# Side-chain replacements in a minibinder against creatininase

The target is creatininase from Synergistales.

Target sequence: MYLASLTWKKLEEKITEETVALIPLGSVEQHGPLAPLGTDYFIPEEFAKRVEAAYPDKIMVLPTMPYGVCPYHASFPGTIDMGIEILSEVMTRIAMSLMDTGIKKMIFLNGHGGNGPSLDKAALAVYKRGGLAAIVDWWTLAGELNAKWAGGHGAGQETSVMMALKPEWVNMKDFFPANIHHVSDSLQNTHISIVTFEKGSVRIIRDVKDVTSSGAYGGTDAPEDANREWGEEILKGVTEYLIRFIAEYFKVSLSREKN

Starting binder, 78 residues: MSFEERLARVDSPEDLIALFYSPEYQQQVRNPDVVERFLEVARRVLAKHPDSPEARRIAEMLEGALERVRKRKARQAQ

Predicted starting complex, target first:
């Protein structure tokens, strides 16, 4: 079921104790020269549609929250940053409104890592009211399910999924190699916000423009190697995992006797 | 120490992990010849340590990278 397409009267008739809200969210932010600004919200939106098709009567999909927390991408044009506190308030208010409606189990289907702190706060607020909220970071999950599916920012993983969804919005001809600008000669980046020093990972936050000249950063998933077939494998594999996870999530009891 | 010098010294799953996440390899991730040589080393380590989930994961990531390079080159040859 899609929440926004129901009247309040139809919604009241359809909600049960088994109903789980699925809340897709992402970001509008730079994804290098190949992938569109909406990549982070288009992808969880598609996963939500596929999960809804598997559970049309038990899953209540919300409208996708397109904006996220992306301050370190903001020097690139088109990036729209909500900030941690604003996104936390928005997502908490959405979750509390679902609780007031009688939907007490929910899943944040997350498309962007910067949203993590805001979602943690919202999920804890749900828990403190006797509900339960799961957070799914699809891109990390994909790499855990299959090592071949792991990827970086605006690189082969995300670009390939976008090629499977909307190939006309992926501009492979605009590829150019990034110059990576390390923190120093001895403190070298291995991801946008991570330096590897003496086998240890240390987070050092900089504006992404100062890390990668193209805005993209990939590990083994070079952006120029993106392809539709790889994106289709990820979409299928992650969707199948989510369907199995949600089957177990329906069974979770929220009966708590004391506060 | 260069990536090639470190690669020559890899003997264990721990050595694979350290090199894979190192800046030395990260600077080489776009070079398919380097990725192919690393994959050969990862496969040798995996053969010696068949129960290592880390060696298997790294070998699979490198295999995926090479597979994708080959698909891109095939498309460009059309």
């Amino acid at each position: 079921m899609y929440l926004a397409s129901l009247t309040w009267k139809k919604l009241e008739e359809k909600i049960t104790e088994e109903t789980v809200a699925l809340i897709p969210l992402g970001s509008v932010e730079q994804h290098g020269p190949l992938a569109p600004l909406g990549t982070d919200y288009f992808i969880p939106e598609e996963f939500a549609k596929r999960v809804e098709a598997a559970y049309p009567d038990k899953i209540m999909v919300l409208p996708t929250m397109p904006y996220g927390v992306c301050p370190y991408h903001a020097s690139f044009p088109g990036t729209i940053d909500m900030g941690i506190e604003i996104l936390s308030e928005v997502m908490t208010r959405i979750a509390m409104s679902l609780m007031d409606t009688g939907i007490k189990k929910m899943i944040f289907l997350n498309g962007h890592g910067g949203n993590g702190p805001s979602l943690d706060k919202a999920a804890l607020a749900v828990y403190k009211r006797g509900g339960l909220a799961a957070i799914v970071d699809w891109w990390t999950l994909a790499g855990e399910l299959n090592a071949k599916w792991a990827g970086g920012h605006g690189a082969g993983q995300e670009t390939s999924v976008m090629m499977a969804l909307k190939p006309e919005w992926v501009n492979m001809k605009d590829f150019f190699p990034a110059n990576i600008h390390h923190v120093s000669d001895s403190l070298q980046n291995t991801h946008i916000s991570i330096v590897t020093f003496e086998k240890g990972s240390v987070r050092i936050i900089r504006d992404v423009k100062d890390v990668t000249s193209s805005g993209a950063y990939g590990g083994t998933d070079a952006p120029e190697d993106a392809n539709r077939e790889w994106g289709e494998e990820i979409l299928k594999g992650v969707t199948e995992y989510l369907i199995r996870f949600i089957a177990e999530y329906f069974k979770v009891s929220l009966s708590r006797e004391k506060n | 120490m260069s990536f090639e010098e470190r690669l020559a010294r890899v003997d264990s799953p721990e050595d694979l992990i350290a090199l894979f996440y190192s800046p030395e390899y990260q600077q080489q991730v776009r070079n398919p010849d380097v990725v192919e040589r690393f994959l050969e080393v990862a496969r040798r380590v995996l053969a010696k340590h068949p129960d290592s989930p880390e060696a298997r994961r790294i070998a699979e990531m490198l295999e995926g990278a090479l597979e994708r390079v080959r698909k891109r080159k095939a498309r460009q040859a059309q």

All structures here are computed, and every effect on binding is inferred from those models rather than measured.

1. The starting design is the first parent, and this variant makes four replacements in it: Y25P, Q26R, R30M and R68H. In the parent's third helix, Y25 grazes target T220, Q26 rests against target T190, and R30 forms a salt bridge with target E224. In the fifth helix, R68 hydrogen-bonds to the backbone of target K148 and T220 and lies against target W230. Predicted affinity falls sharply, and the variant has no reliable docked position. Methionine cannot form the salt bridge, histidine lacks arginine's reach, and proline can disturb a helix, so any of several changes may be responsible.

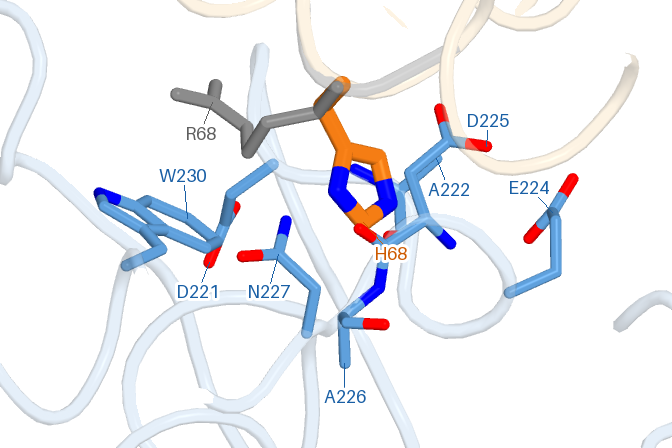
R68H near target D221, E224, D225 and W230, with the variant laid onto the parent's pose; in the close-ups the old side chain is gray, the new one orange and target residues blue. Dashes in these pictures mark polar contacts in a single prediction; the text follows the consensus of the predictions, so the two can differ.

2. The replacements are A18L, K71E, R72L and R75E. Binder A18, in the second helix, has no consistent contact. In the fifth helix, K71 brushes target N227 and E229, R75 brushes target A226 and N227, and R72 lies against target E224 while pairing with target D225. The variant is predicted to bind far worse and cannot be placed with confidence. Removing three positive charges and adding two negative ones beside an acidic patch is a likely cause.

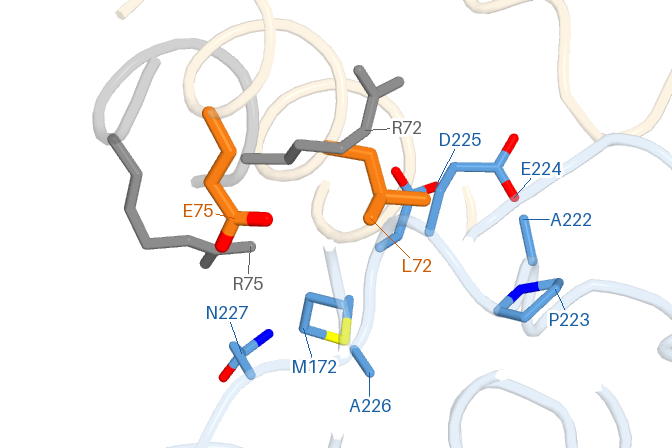
R72L and R75E near target E224, D225, A226 and N227, with the variant laid onto the parent's pose.

3. R72K alone exchanges the arginine that meets target E224 and D225 for another basic residue. The replacement is predicted to impair binding severely, and no dependable pose emerges. Positive charge alone is evidently insufficient here. Arginine's longer reach and flat guanidinium group, which offers several hydrogen bonds, probably suit this site better than lysine's single amino group.

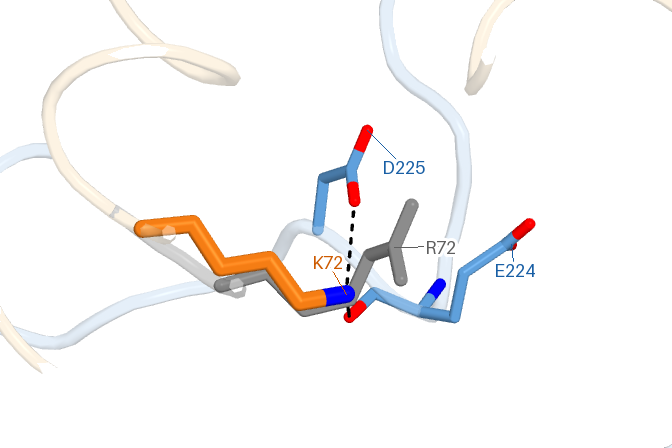
R72K beside target E224 and D225.

4. Q26E turns the binder amide lying against target T190 into a carboxylate of nearly the same shape. This variant underperforms in silico, and its placement is uncertain. A charged group is costly to shield from water without a partner, which may explain the loss.

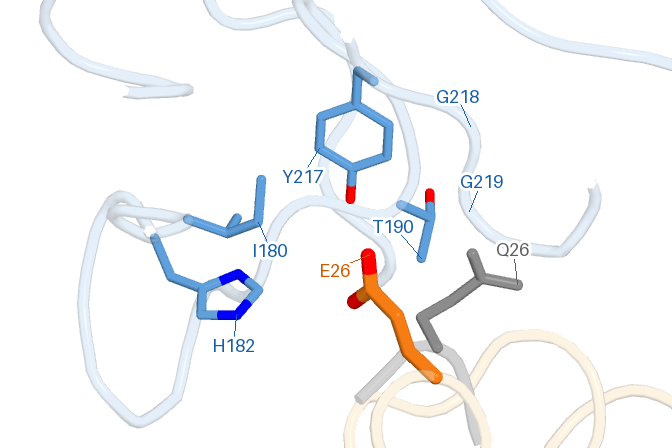
Q26E among target H182, T190, Y217 and G219.

5. Y25F removes the hydroxyl from a binder ring that only skims target T220. Predicted affinity rises substantially. F25 itself has no consistent target contact, but binder Q27 gains a hydrogen bond to target H182, V29 reaches target T220, and K71 settles against target N227. The benefit seems indirect, perhaps a better seating of the third helix, although the contacts do not show how. This variant becomes the parent.

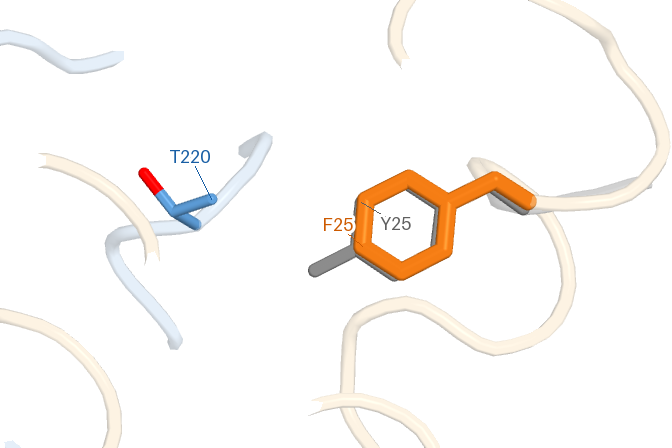
Y25F beside target T220.

6. F20I and V69K are made together. Binder F20, in the second helix, presses against target T220, while V69, in the fifth, just reaches target D225. The pair is predicted to bind worse. K69 forms a salt bridge with target D225, but I20 loses hold of the target. Binder P23 and Q26 also leave target T190, despite new contacts from Y21 and F25. Losing the large ring may cost more than the ion pair returns, though the two effects are not separated.

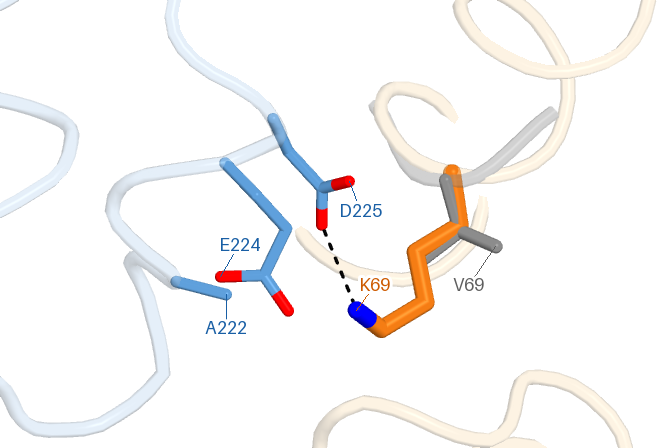
V69K near target A222, E224 and D225.

7. This variant combines P23G and Q26F. Binder P23 sits in the loop before the third helix, against target Q188, T190 and T196, and Q26 also touches T190. Predicted affinity falls. G23 makes a backbone hydrogen bond to target Y217, and F26 spreads over target A216, Y217, G218 and P223. However, binder Q27 loses its bond to target H182, and V29 leaves target G219. The broad aromatic contact apparently fails to offset the changes around the loop.

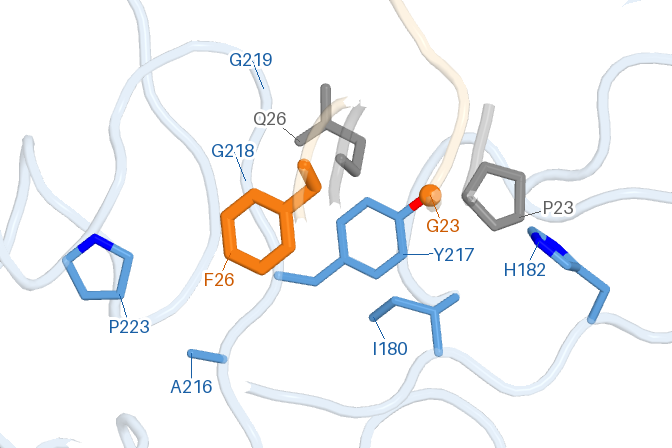
Q26F and P23G near target A216, Y217, G218 and P223, with the parent laid onto the variant's pose.

8. P23G is now made alone, removing the ring that meets target Q188, T190 and T196. It underperforms the parent by a wide margin in silico. G23 only skims target H182, Q188 and N189, and the same Q27 and V29 contacts disappear. Proline probably provides both a packing surface and a stiff loop, neither of which glycine offers. Since variant 7 loses less, Q26F appears helpful, at least alongside G23.

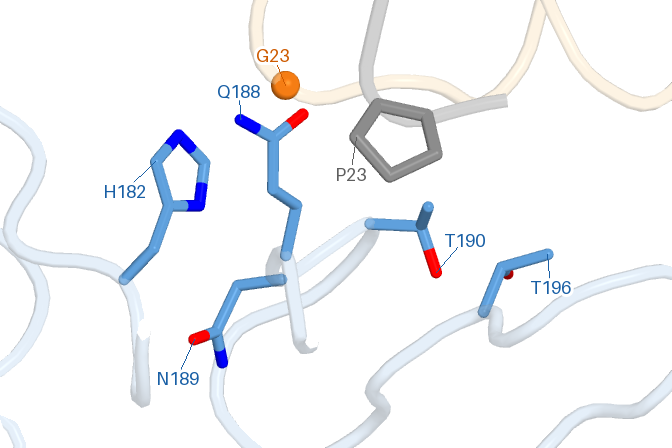
P23G near target H182, Q188, T190 and T196.

9. P23N changes the same loop residue, and M61S shortens a fifth-helix side chain that lies against target A147. Together they are predicted to impair binding greatly, leaving no trustworthy pose. Both trade nonpolar surface for a small polar group, and either could weaken the fit.

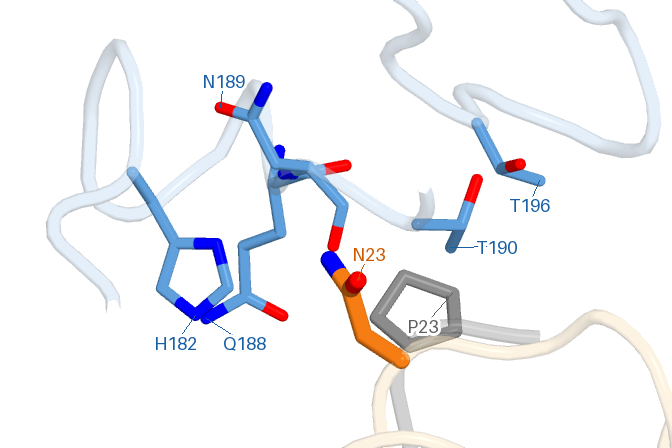
P23N near target Q188, T190 and T196, with the variant laid onto the parent's pose.

10. P23H puts an imidazole in place of the loop proline, and K71Q neutralizes the binder lysine touching target N227. Predicted affinity drops steeply, and the model finds no convincing arrangement. Given variant 8, loss of the proline is a plausible cause, but K71Q may contribute.

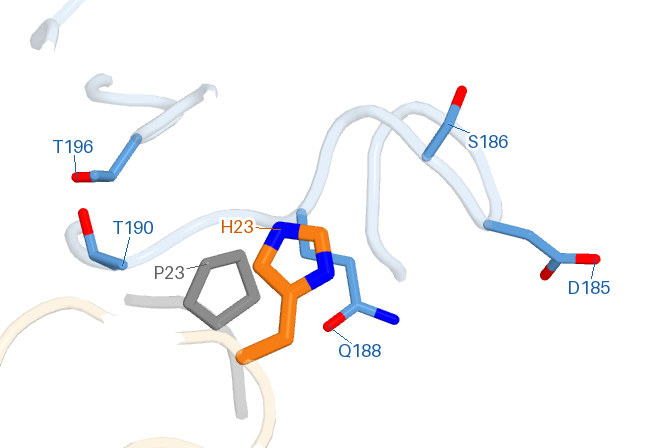
P23H near target S186, Q188, T190 and T196.

11. The replacements are P23V, Q26L, R57H and E67N. Binder P23 and Q26 both meet target T190. In the fifth helix, R57 hydrogen-bonds to the backbone of target G143 and touches target A147, while E67 pairs with target K148. The variant is predicted to bind much worse, with no settled pose. It alters contacts on both sides of the interface, so no single replacement can be blamed.

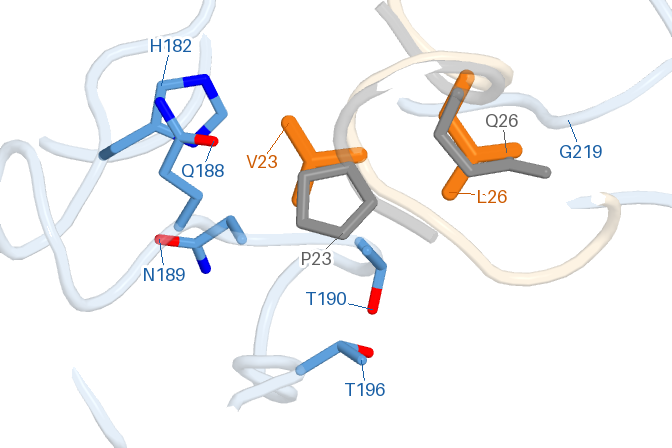
P23V and Q26L near target Q188, T190, T196 and G219, with the variant laid onto the parent's pose.

12. A18R introduces a long basic side chain where the binder's alanine makes no regular contact. In silico, it underperforms heavily. R18 comes close to target K199, while binder P23 loses target T196 and Q26 loses target T190. In this pose, repulsion between the two positive charges may displace the nearby loop.

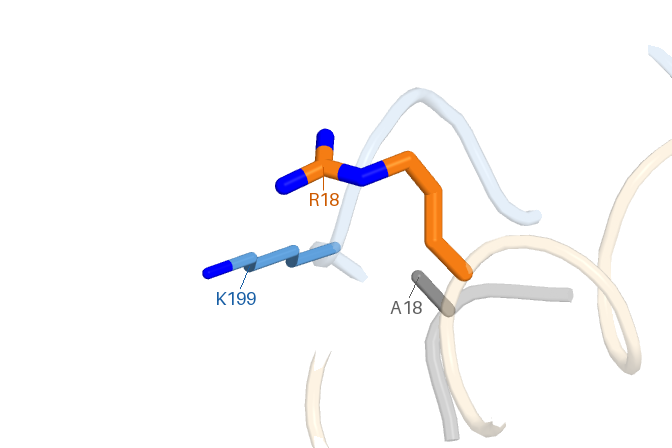
A18R beside target K199.

13. P23N returns, this time with K71H, changing the residues that meet the target's Q188 region and N227, respectively. Predicted affinity falls a long way. H71 keeps the contact with target N227, but N23 merely brushes target H182 and Q188. Hydrogen bonds from binder Q27 to target H182 and from R68 to target T220 are lost. The pattern again points toward the missing proline, without clearing K71H.

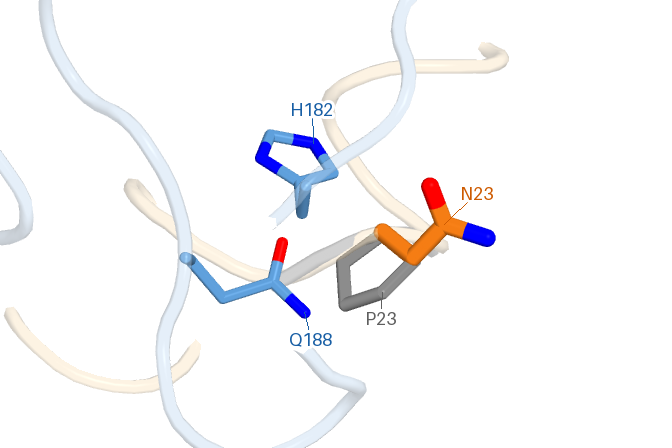
P23N near target H182 and Q188, with the parent laid onto the variant's pose.

14. E60R reverses the charge of a fifth-helix residue in light contact with target A147 and K148. The replacement is predicted to impair binding markedly. R60 lies more fully against both residues, but brings its positive charge close to that of K148. Binder P23 loses target T190 and T196, and Q27 loses target H182. Local repulsion may therefore shift the whole binder.

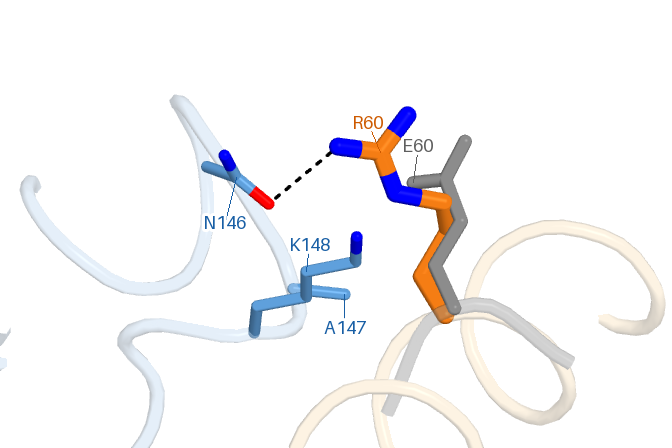
E60R near target N146, A147 and K148.

15. P23I and V29I place isoleucine at the loop position and at a third-helix position touching target G219 and T220. The variant is predicted to bind far worse. I23 meets target S186 and Q188 but not T190 or T196, and I29 keeps only T220. Binder F20, Q27 and K71 lose contacts too. Nonpolar bulk seems a poor substitute for proline's shape, although the larger residue at 29 may also interfere.

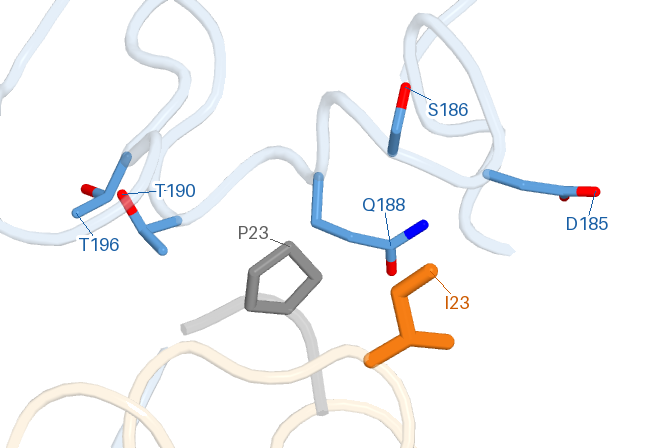
P23I near target S186, Q188, T190 and T196.

16. P53R is paired with V69K, both in the fifth helix. Binder P53 has no lasting target contact, and V69 grazes target D225. This variant outperforms the parent in silico. R53 still makes no regular contact, but K69 forms a salt bridge with target D225, and binder R75 gains one with target E229. Better charge pairing is the likely reason, now with F20 intact, unlike in variant 6. An indirect contribution from R53 remains possible. Both replacements pass into the new parent.

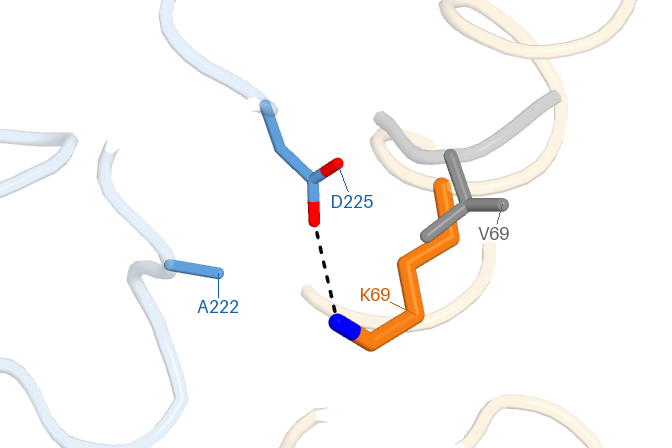
V69K near target A222 and D225.

17. E60Q removes the charge from the binder glutamate at the edge of target A147 and K148. Predicted affinity is essentially unchanged, and the parent is retained. Q60 rests against target A147. The negative charge thus appears dispensable, suggesting that variant 14 suffers from arginine's charge or bulk rather than from losing glutamate.

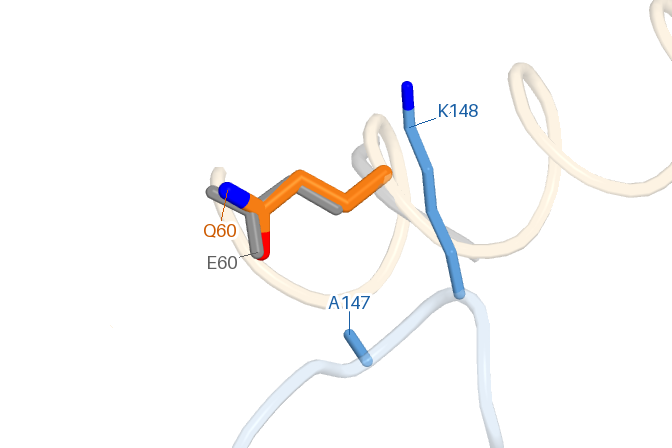
E60Q beside target A147 and K148.

18. The replacements are A18R, E24D, Q26F and M61Q. Binder A18 and the loop residue E24 have no consistent contacts, while Q26 touches target T190 and M61 touches target A147. The combination is predicted to improve binding. F26 covers target A216 through G219 and P223, and Q61 reaches target A147, A150 and T220. Binder F25 now meets target G219 and T220, and Q27 trades its bond to target H182 for contact with target I180. D24 has no regular contact, and R18 only grazes target K199, which may explain why it is tolerated here but not in variant 12. The aromatic packing plausibly drives the gain, though no replacement is isolated. All four are kept.

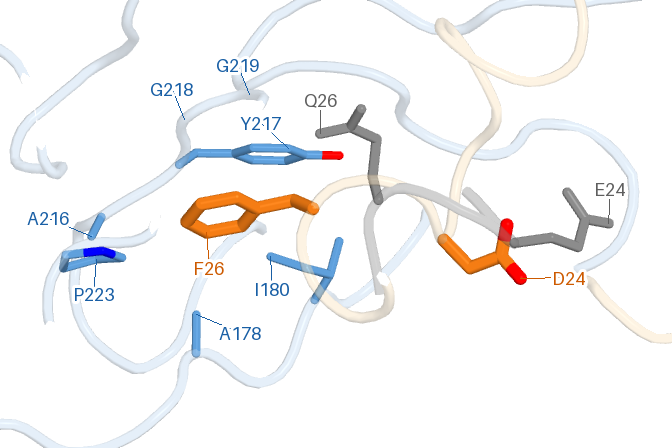
Q26F and E24D near target I180, A216, Y217, G218 and P223, with the parent laid onto the variant's pose.

Variant 18 is the best design overall. It carries A18R, E24D, Y25F, Q26F, P53R, M61Q and V69K, has a confidently modelled interface, and is predicted to bind far better than the starting design.

Final sequence: MSFEERLARVDSPEDLIRLFYSPDFFQQVRNPDVVERFLEVARRVLAKHPDSREARRIAEQLEGALERKRKRKARQAQ

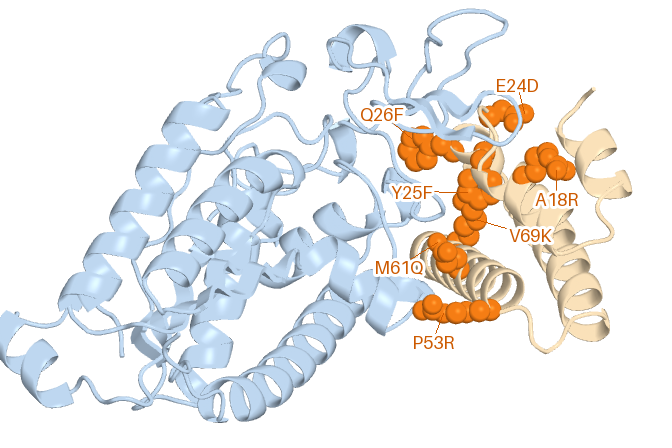
The whole final complex, with the target pale blue, the binder pale orange and side chains that differ from the start shown as orange spheres.

For this target, the predictions favor aromatic packing over the loop from A216 to P223. Binder F20, F25 and F26 provide it, with the clearest evidence for phenylalanine over tyrosine at 25. They also favor proline at binder position 23, against target Q188 and T190, since every variant lacking it underperforms in silico.

The target's acidic patch is best matched by basic side chains: binder R30 for E224, K69 and R72 for D225, and K71 and R75 for E229. Position 72 appears to need arginine specifically. Binder R57 and R68 supply hydrogen bonds to the target backbone, Q61 lies against target A147, and E67 pairs with target K148, although these roles are not tested singly.

The predictions argue against glutamate at binder position 26, against stripping positive charge from the end of the fifth helix, and against an arginine that crowds target K148 or K199, as can happen from binder positions 60 and 18.